Target: the secretion system C-terminal sorting domain-containing protein from a Cytophagales bacterium.

Target sequence: METTAQPPASQISGIEVTNTIESGLRIFPNPAKSLLTINMNIPSISQARISLHDMLGNELELFSENTTGSFDKTFDINSLRSGIYFVRINYNSGKNTIVKKIIVQ

Starting nanobody, numbered sequentially along the chain: QVQLQESGGGLVQAGGSLRLSCAASAANFSSLHFGWYRQAPGKERAAAAAAYHTGNTRAADSVKGRFTISRDNAKNTVYLQMNSLKPEDTAVYYCAAVTDDEVDEFYWGQGTQVTVSS

Here is the predicted structure of the unmutated complex.
């Protein structure tokens, strides 16, 4: 398998976006200030892990639980400095990874 | 879109200094965020420093106090000042740019080699 993405650093990503079609992923608002909502469909019960990464690869974990079905959660991001962040969503036991850039104000 | 060209790499003795330059060809340089990233042989690419379009800068813990990123919007150039260099700083150094919007694009230069001899 080739490395297909060249995100800001391998520590931030090591990430390959392999399948976004079935997830129905929506991340809003963007730009975000205090709250970030992640809405998607998780097709089978599996561990889902959601984290935010800054340009240096520093990680803030938002969610890590087994779940399935309609996922709709809002996270408090008031502690984040303004800047560019990358939402990394890993599910289906690590087989599916989505990375999406967001702006925090 | 955005094209980046690094320069200033080379061979330097431990304890020495180098300044890397990243010339950017972009319609809206001042709205871009920039970073310097490095990849040592057999290792994953790792962040060294970032400069946000707002002027805010950050450095990775491994180089904090030794490396300083800066940007010159008038010259469309980003710099990495590297001081107190160590052999473990040996790597290919890449300049990268990220747009301040929702488009998921990251632009990379071709890299410049830095070799720190003991």
């Amino acid at each position: 398998m080739e490395t297909t993405a060249q995100p800001p650093a391998s520590q931030i990503s090591g990430i390959e976006v392999t399948n976004t079609i079935e997830s129905g992923l929506r991340i809003f608002p963007n730009p975000a200030k205090s709250l970030l909502t992640i809405n998607m469909n998780i097709p089978s019960i599996s561990q889902a892990r959601i984290s935010l990464h800054d340009m240096l690869g520093n990680e803030l974990e938002l969610f890590s639980e087994n779940t399935t079905g309609s996922f709709d959660k809002t996270f408090d991001i008031n502690s984040l400095r303004s800047g560019i962040y990358f939402v990394r969503i890993n599910y289906n036991s690590g087989k599916n990874t989505i990375v999406k850039k967001i702006i925090v104000q | 879109q955005v094209q980046l060209q690094e320069s200033g790499g080379g061979l330097v003795q431990a304890g020495g200094s180098l300044r890397l330059s990243c010339a950017a060809s972009a319609a809206n340089f001042s709205s871009l965020h920039f970073g310097w990233y490095r990849q040592a042989p057999g290792k994953e690419r790792a962040a060294a420093a970032a400069a946000y379009h707002t002027g805010n800068t950050r450095a990775a813990d491994s180089v904090k106090g030794r490396f300083t990123i800066s940007r010159d919007n008038a010259k469309n150039t980003v710099y990495l000042q590297m001081n107190s260099l160590k052999p473990e700083d040996t790597a290919v150094y890449y300049c990268a740019a990220v747009t301040d919007d929702e488009v998921d694009e990251f632009y990379w230069g071709q890299g410049t080699q830095v070799t720190v001899s003991s």

All structures here are computed, and every statement about binding is inferred from them, not measured.

## Design 1

Versus the starting nanobody, the first reference, the design with N56Y, D100L and D104N is predicted to bind far worse. It has no reliable placement on the target. In the reference, binder N56 has no steady contact, D100 grazes target I84 and I103, and D104 forms a salt bridge with target K100. Neutralizing that bridge may hurt, but the three changes cannot be separated.

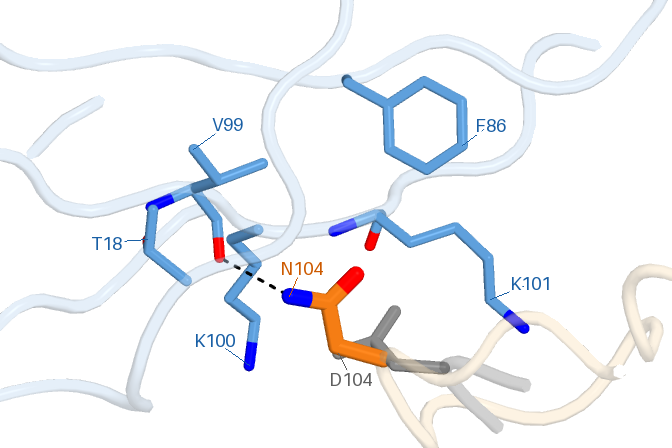
D104N near target K100 and K101, with the old side chain gray, the new one orange and target residues blue. Only one of the repeated predictions is pictured each time, with dashes for its possible hydrogen bonds; some don't hold up in repeat predictions, and the text doesn't count them.

## Design 2

F34I, A50V and R58L in the binder: likely on par with the reference in predicted binding, and not kept. Position 34 loses a faint contact with target M55, while V50 keeps M55 and adds target L56. Binder L58 still rests on L56 but gives up the salt bridge to target D54. Extra nonpolar contact may offset that loss.

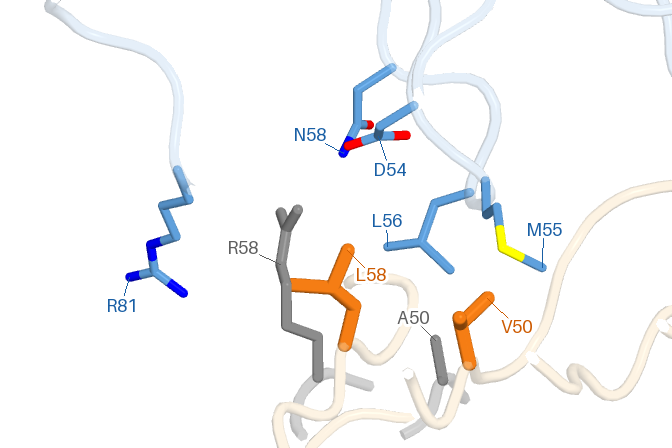
R58L and A50V beside target D54, M55, L56 and R81.

## Design 3

With R58E, modelled engagement of the target stays about the same, so the reference stands. Binder R58 pairs with target D54 but lies near the like-charged target R81. Glutamate reverses this, pairing with R81 and lying near D54. Both pack against target L56, and the charge effects plausibly cancel.

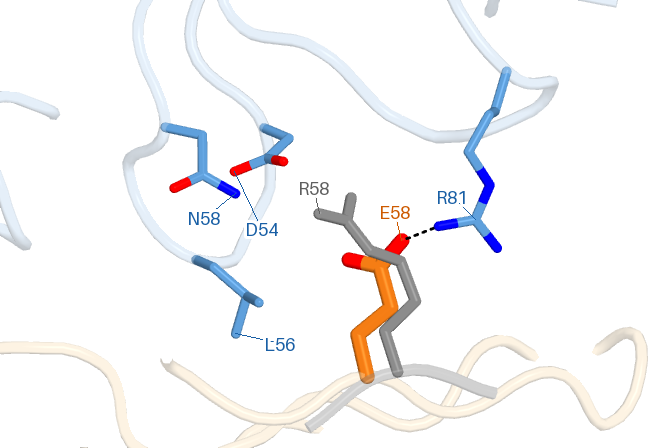
R58E among target D54, L56 and R81.

## Design 4

Together, R58I, T99D and F106V seem to hurt predicted binding badly, leaving no dependable pose. In the reference, R58 pairs with target D54, T99 hydrogen-bonds to target K101, and F106 covers target P8 and F86. Design 2 tolerates a nonpolar residue at 58, so suspicion leans toward the two changes in the binder's CDR3 loop.

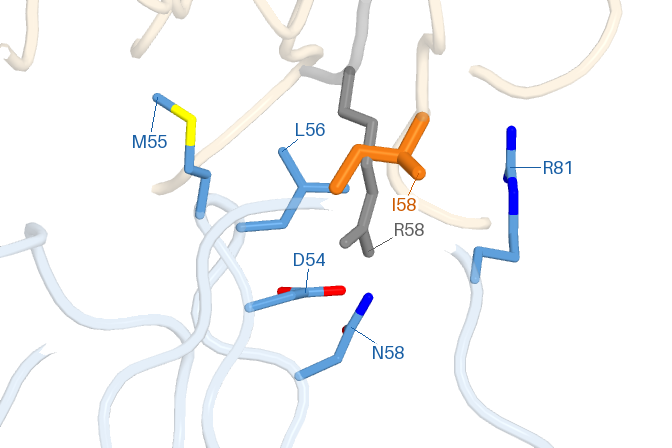
R58I near target D54, L56 and R81.

## Design 5

For D100I, the computed verdict is a severely impaired binder, with no settled position on the target. Binder D100 only brushes target I84 and I103, which would seem to suit isoleucine, so contacts do not explain this. Aspartate may support the shape or solvation of CDR3, which would also make D100L a suspect in design 1.

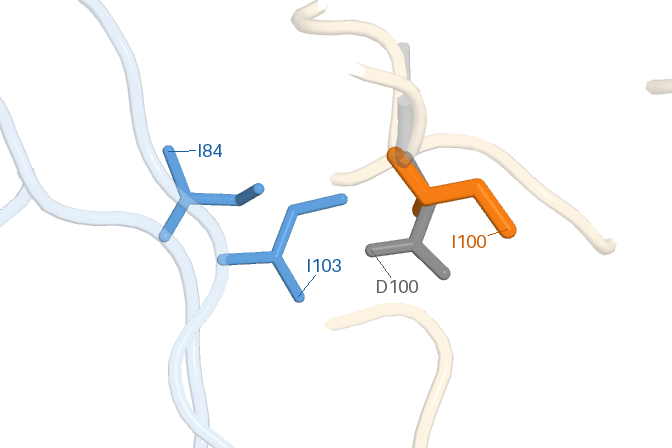
D100I laid onto the reference pose, near target I84 and I103.

## Design 6

Against the reference, Y52F is predicted to bind far worse, and its placement becomes uncertain. Binder Y52, in CDR2, lies against target M55 and G83. Phenylalanine keeps the ring and removes only the hydroxyl. That group apparently matters, although the reference shows no hydrogen bond from it to the target.

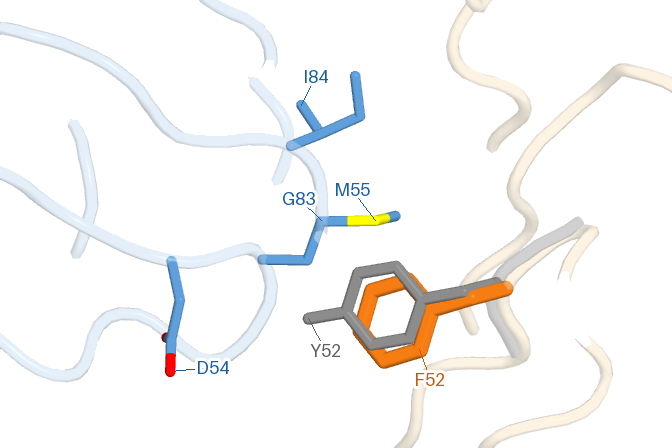
Y52F laid onto the reference pose, beside target M55, G83 and I84.

## Design 7

V98K in the binder: likely a much poorer binder than the reference, with no trustworthy predicted pose. V98 packs against target K101. A lysine here would bring a long, positive side chain next to another, so both crowding and repulsion are plausible.

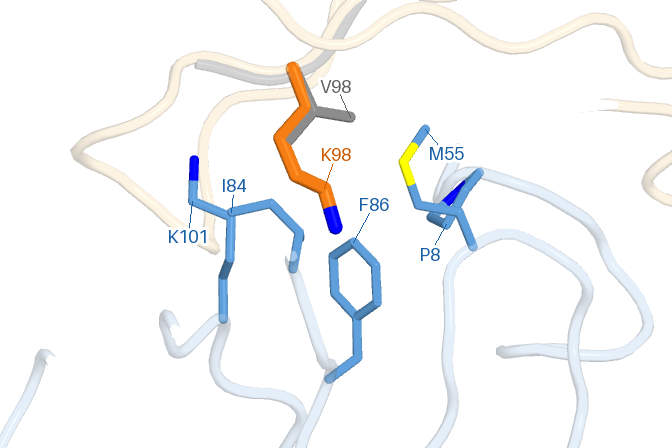
V98K laid onto the reference pose, among target M55, I84, F86 and K101.

## Design 8

With D101W, predicted engagement of the target weakens. Binder D101 holds target K101 through a salt bridge and a backbone hydrogen bond, whereas the bulky, uncharged tryptophan hardly reaches it. The pose shifts, and binder V98 and V103 also lose their contacts with that lysine. The starting nanobody remains the reference.

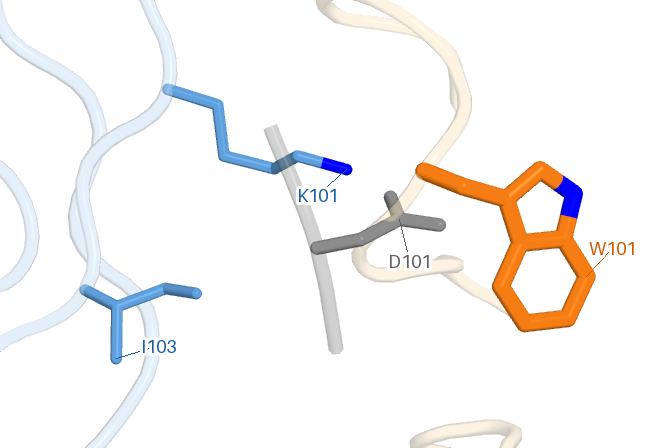
D101W beside target K101 and I103.

## Design 9

The F106I change seems to help predicted binding, and this design becomes the reference. Binder F106 packs against target P8 and F86; isoleucine keeps F86 and exchanges P8 for target I12. Binder V98 also trades target K101 for M55 and I84. The smaller, branched side chain may let CDR3 settle better onto this nonpolar surface.

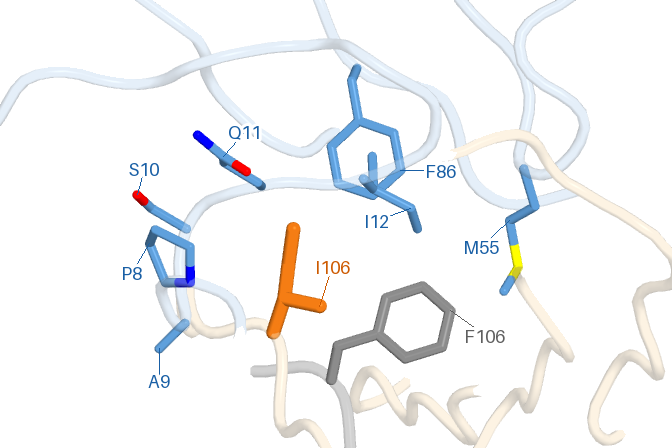
F106I among target P8, I12 and F86.

## Design 10

For N56Y, T99S and V103D, the computed verdict is an equivalent binder, and the reference is unchanged. Binder Y56 reaches target R81, where asparagine has no steady contact. S99 and D103 keep their backbone hydrogen bonds to target K101, but the side-chain bond from position 99 disappears. So do binder D101's salt bridge and D104's hydrogen bond to that lysine. Gains and losses may balance.

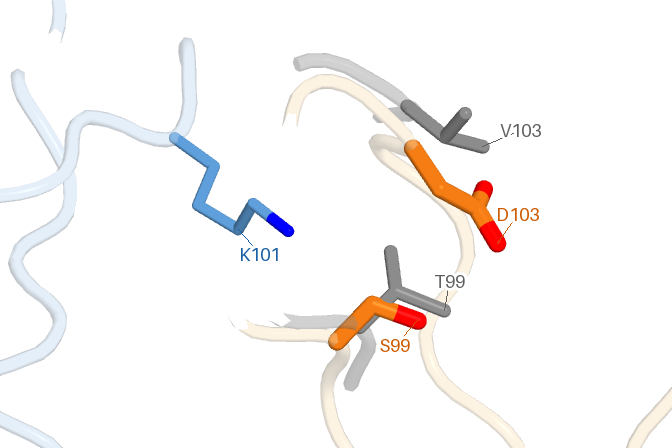
T99S and V103D around target K101.

## Design 11

Versus the reference, the design with N56Y, R58P and V103D is predicted to bind better. It becomes the reference, carrying F106I with it. Binder Y56 both packs against and hydrogen-bonds to target R81. P58 drops the salt bridge to target D54 but stays on target L56, and D103 retains the backbone bond to target K101. Binder Y52 gains a hydrogen bond to the backbone of target M55 and contact with I84.

This differs from design 10 only in having P58 and keeping T99. Proline may stiffen CDR2 usefully, threonine may preserve the hold on K101, or both.

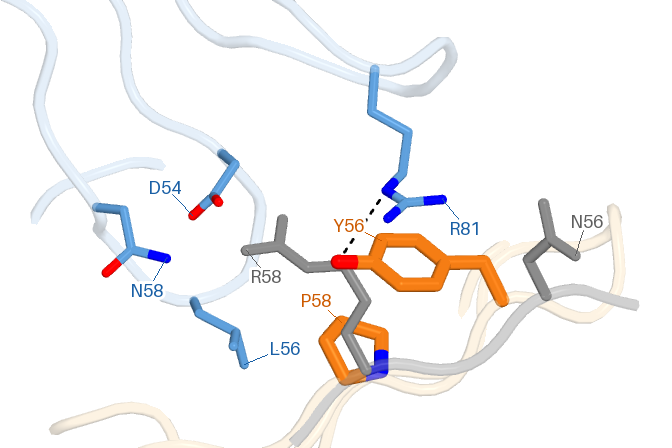
R58P and N56Y beside target D54, L56 and R81.

## Design 12

Y56F in the binder: expected to bind about as well as the reference, which keeps tyrosine. Phenylalanine loses the hydrogen bond to target R81 but still packs against it. Aromatic rings sit well against arginine, and the ring appears to matter more here than the hydroxyl.

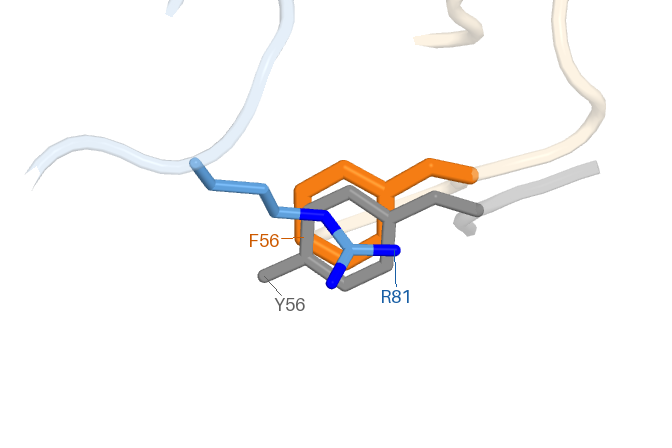
Y56F beside target R81.

## Design 13

With Y56L, P58V and D104K, modelled engagement falls sharply, and no reliable pose remains. In the reference, these positions meet target R81, L56 and K100, respectively. D104K replaces a salt bridge with two facing positive charges, a likely cause, though the other changes may contribute.

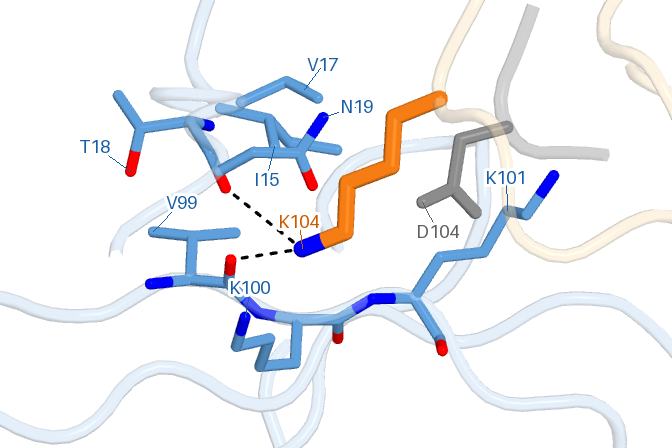
D104K near target K100 and K101.

## Design 14

The Y56A change seems to hurt predicted binding. Alanine is too short to hold target R81. Binder Y52 also loses its hydrogen bond to target M55, and I106 its contact with target S10. Read alongside Y56F, this supports a role for the ring at 56.

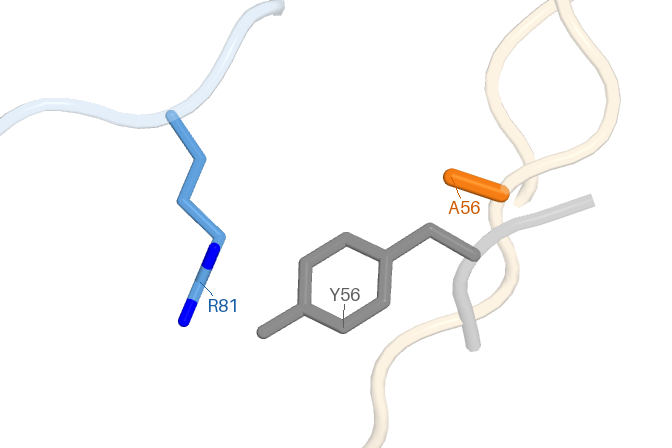
Y56A beside target R81.

## Design 15

For A59W, D103P and D104E, the computed verdict is a greatly impaired binder. Position 59 only skims target L56 before and after, and E104 keeps the salt bridge to target K100. The clearest loss is the backbone hydrogen bond from binder 103 to target K101. Proline lacks an amide hydrogen and restricts the backbone, so it may disrupt a pairing that valine and aspartate both allow, although it is not tested alone.

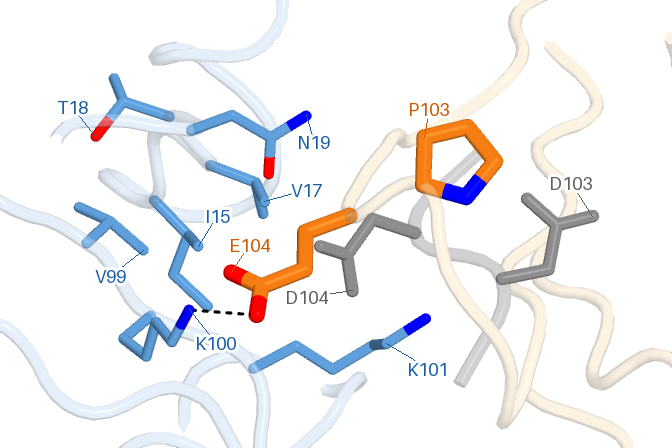
D104E and D103P near target K100 and K101.

## Design 16

Compared with the reference, the design with P58V, D103V and I106F is predicted to bind worse. Binder V58 keeps target L56, and V103 keeps the backbone bond to target K101. Binder I106 lies against target S10, Q11, I12 and F86, whereas F106 meets I15 instead. The pose shifts, and binder Y52 loses its hydrogen bond to target M55. A poorer fit at 106 would agree with design 9, but the changes are not separated here.

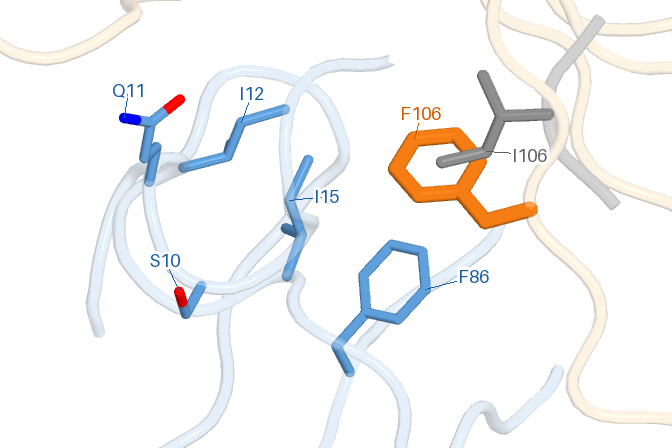
I106F among target S10, Q11, I12, I15 and F86.

## What the predictions favor

The best overall is design 11, which carries N56Y, R58P, V103D and F106I. It is predicted to bind far better than the start, with moderate confidence in its interface.

Final sequence: QVQLQESGGGLVQAGGSLRLSCAASAANFSSLHFGWYRQAPGKERAAAAAAYHTGYTPAADSVKGRFTISRDNAKNTVYLQMNSLKPEDTAVYYCAAVTDDEDDEIYWGQGTQVTVSS

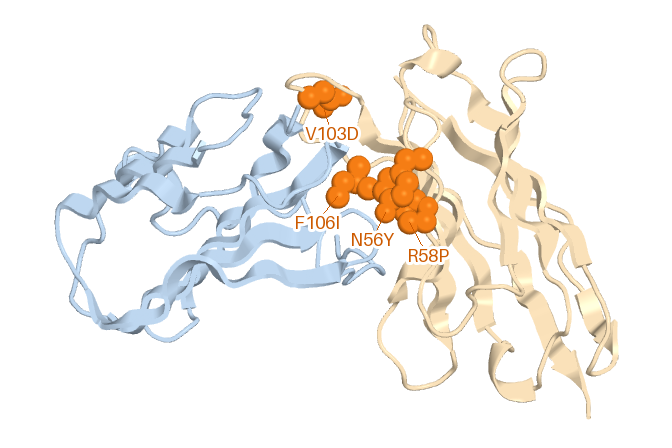
The final complex, with the target pale blue, the binder pale orange and side chains that differ from the start as orange spheres.

The predictions favor a binder that covers the target's nonpolar surface around M55, L56, I84 and F86. Binder H33, Y37, A47, Y52, P58 and V98 supply that cover, while Y37 and W108 rest on target P7. Position 52 does best with tyrosine, hydroxyl included, and 98 with valine over lysine. At 106, isoleucine is favored over phenylalanine against target I12 and F86. Position 56 calls for an aromatic ring against target R81. Position 58 is more permissive: several side chains keep contact with target L56, and the best design uses proline.

The predictions also favor a CDR3 that follows the target strand at K100 and K101, with backbone hydrogen bonds from binder 99, 101 and 103 and an acidic side chain at 104. They support keeping binder T99, D100 and D101, even though D100 makes little contact. They disfavor isoleucine at 100, tryptophan at 101 and alanine at 56. On the less direct evidence of combined changes, proline at 103 and loss of the negative charge at 104 are also best avoided.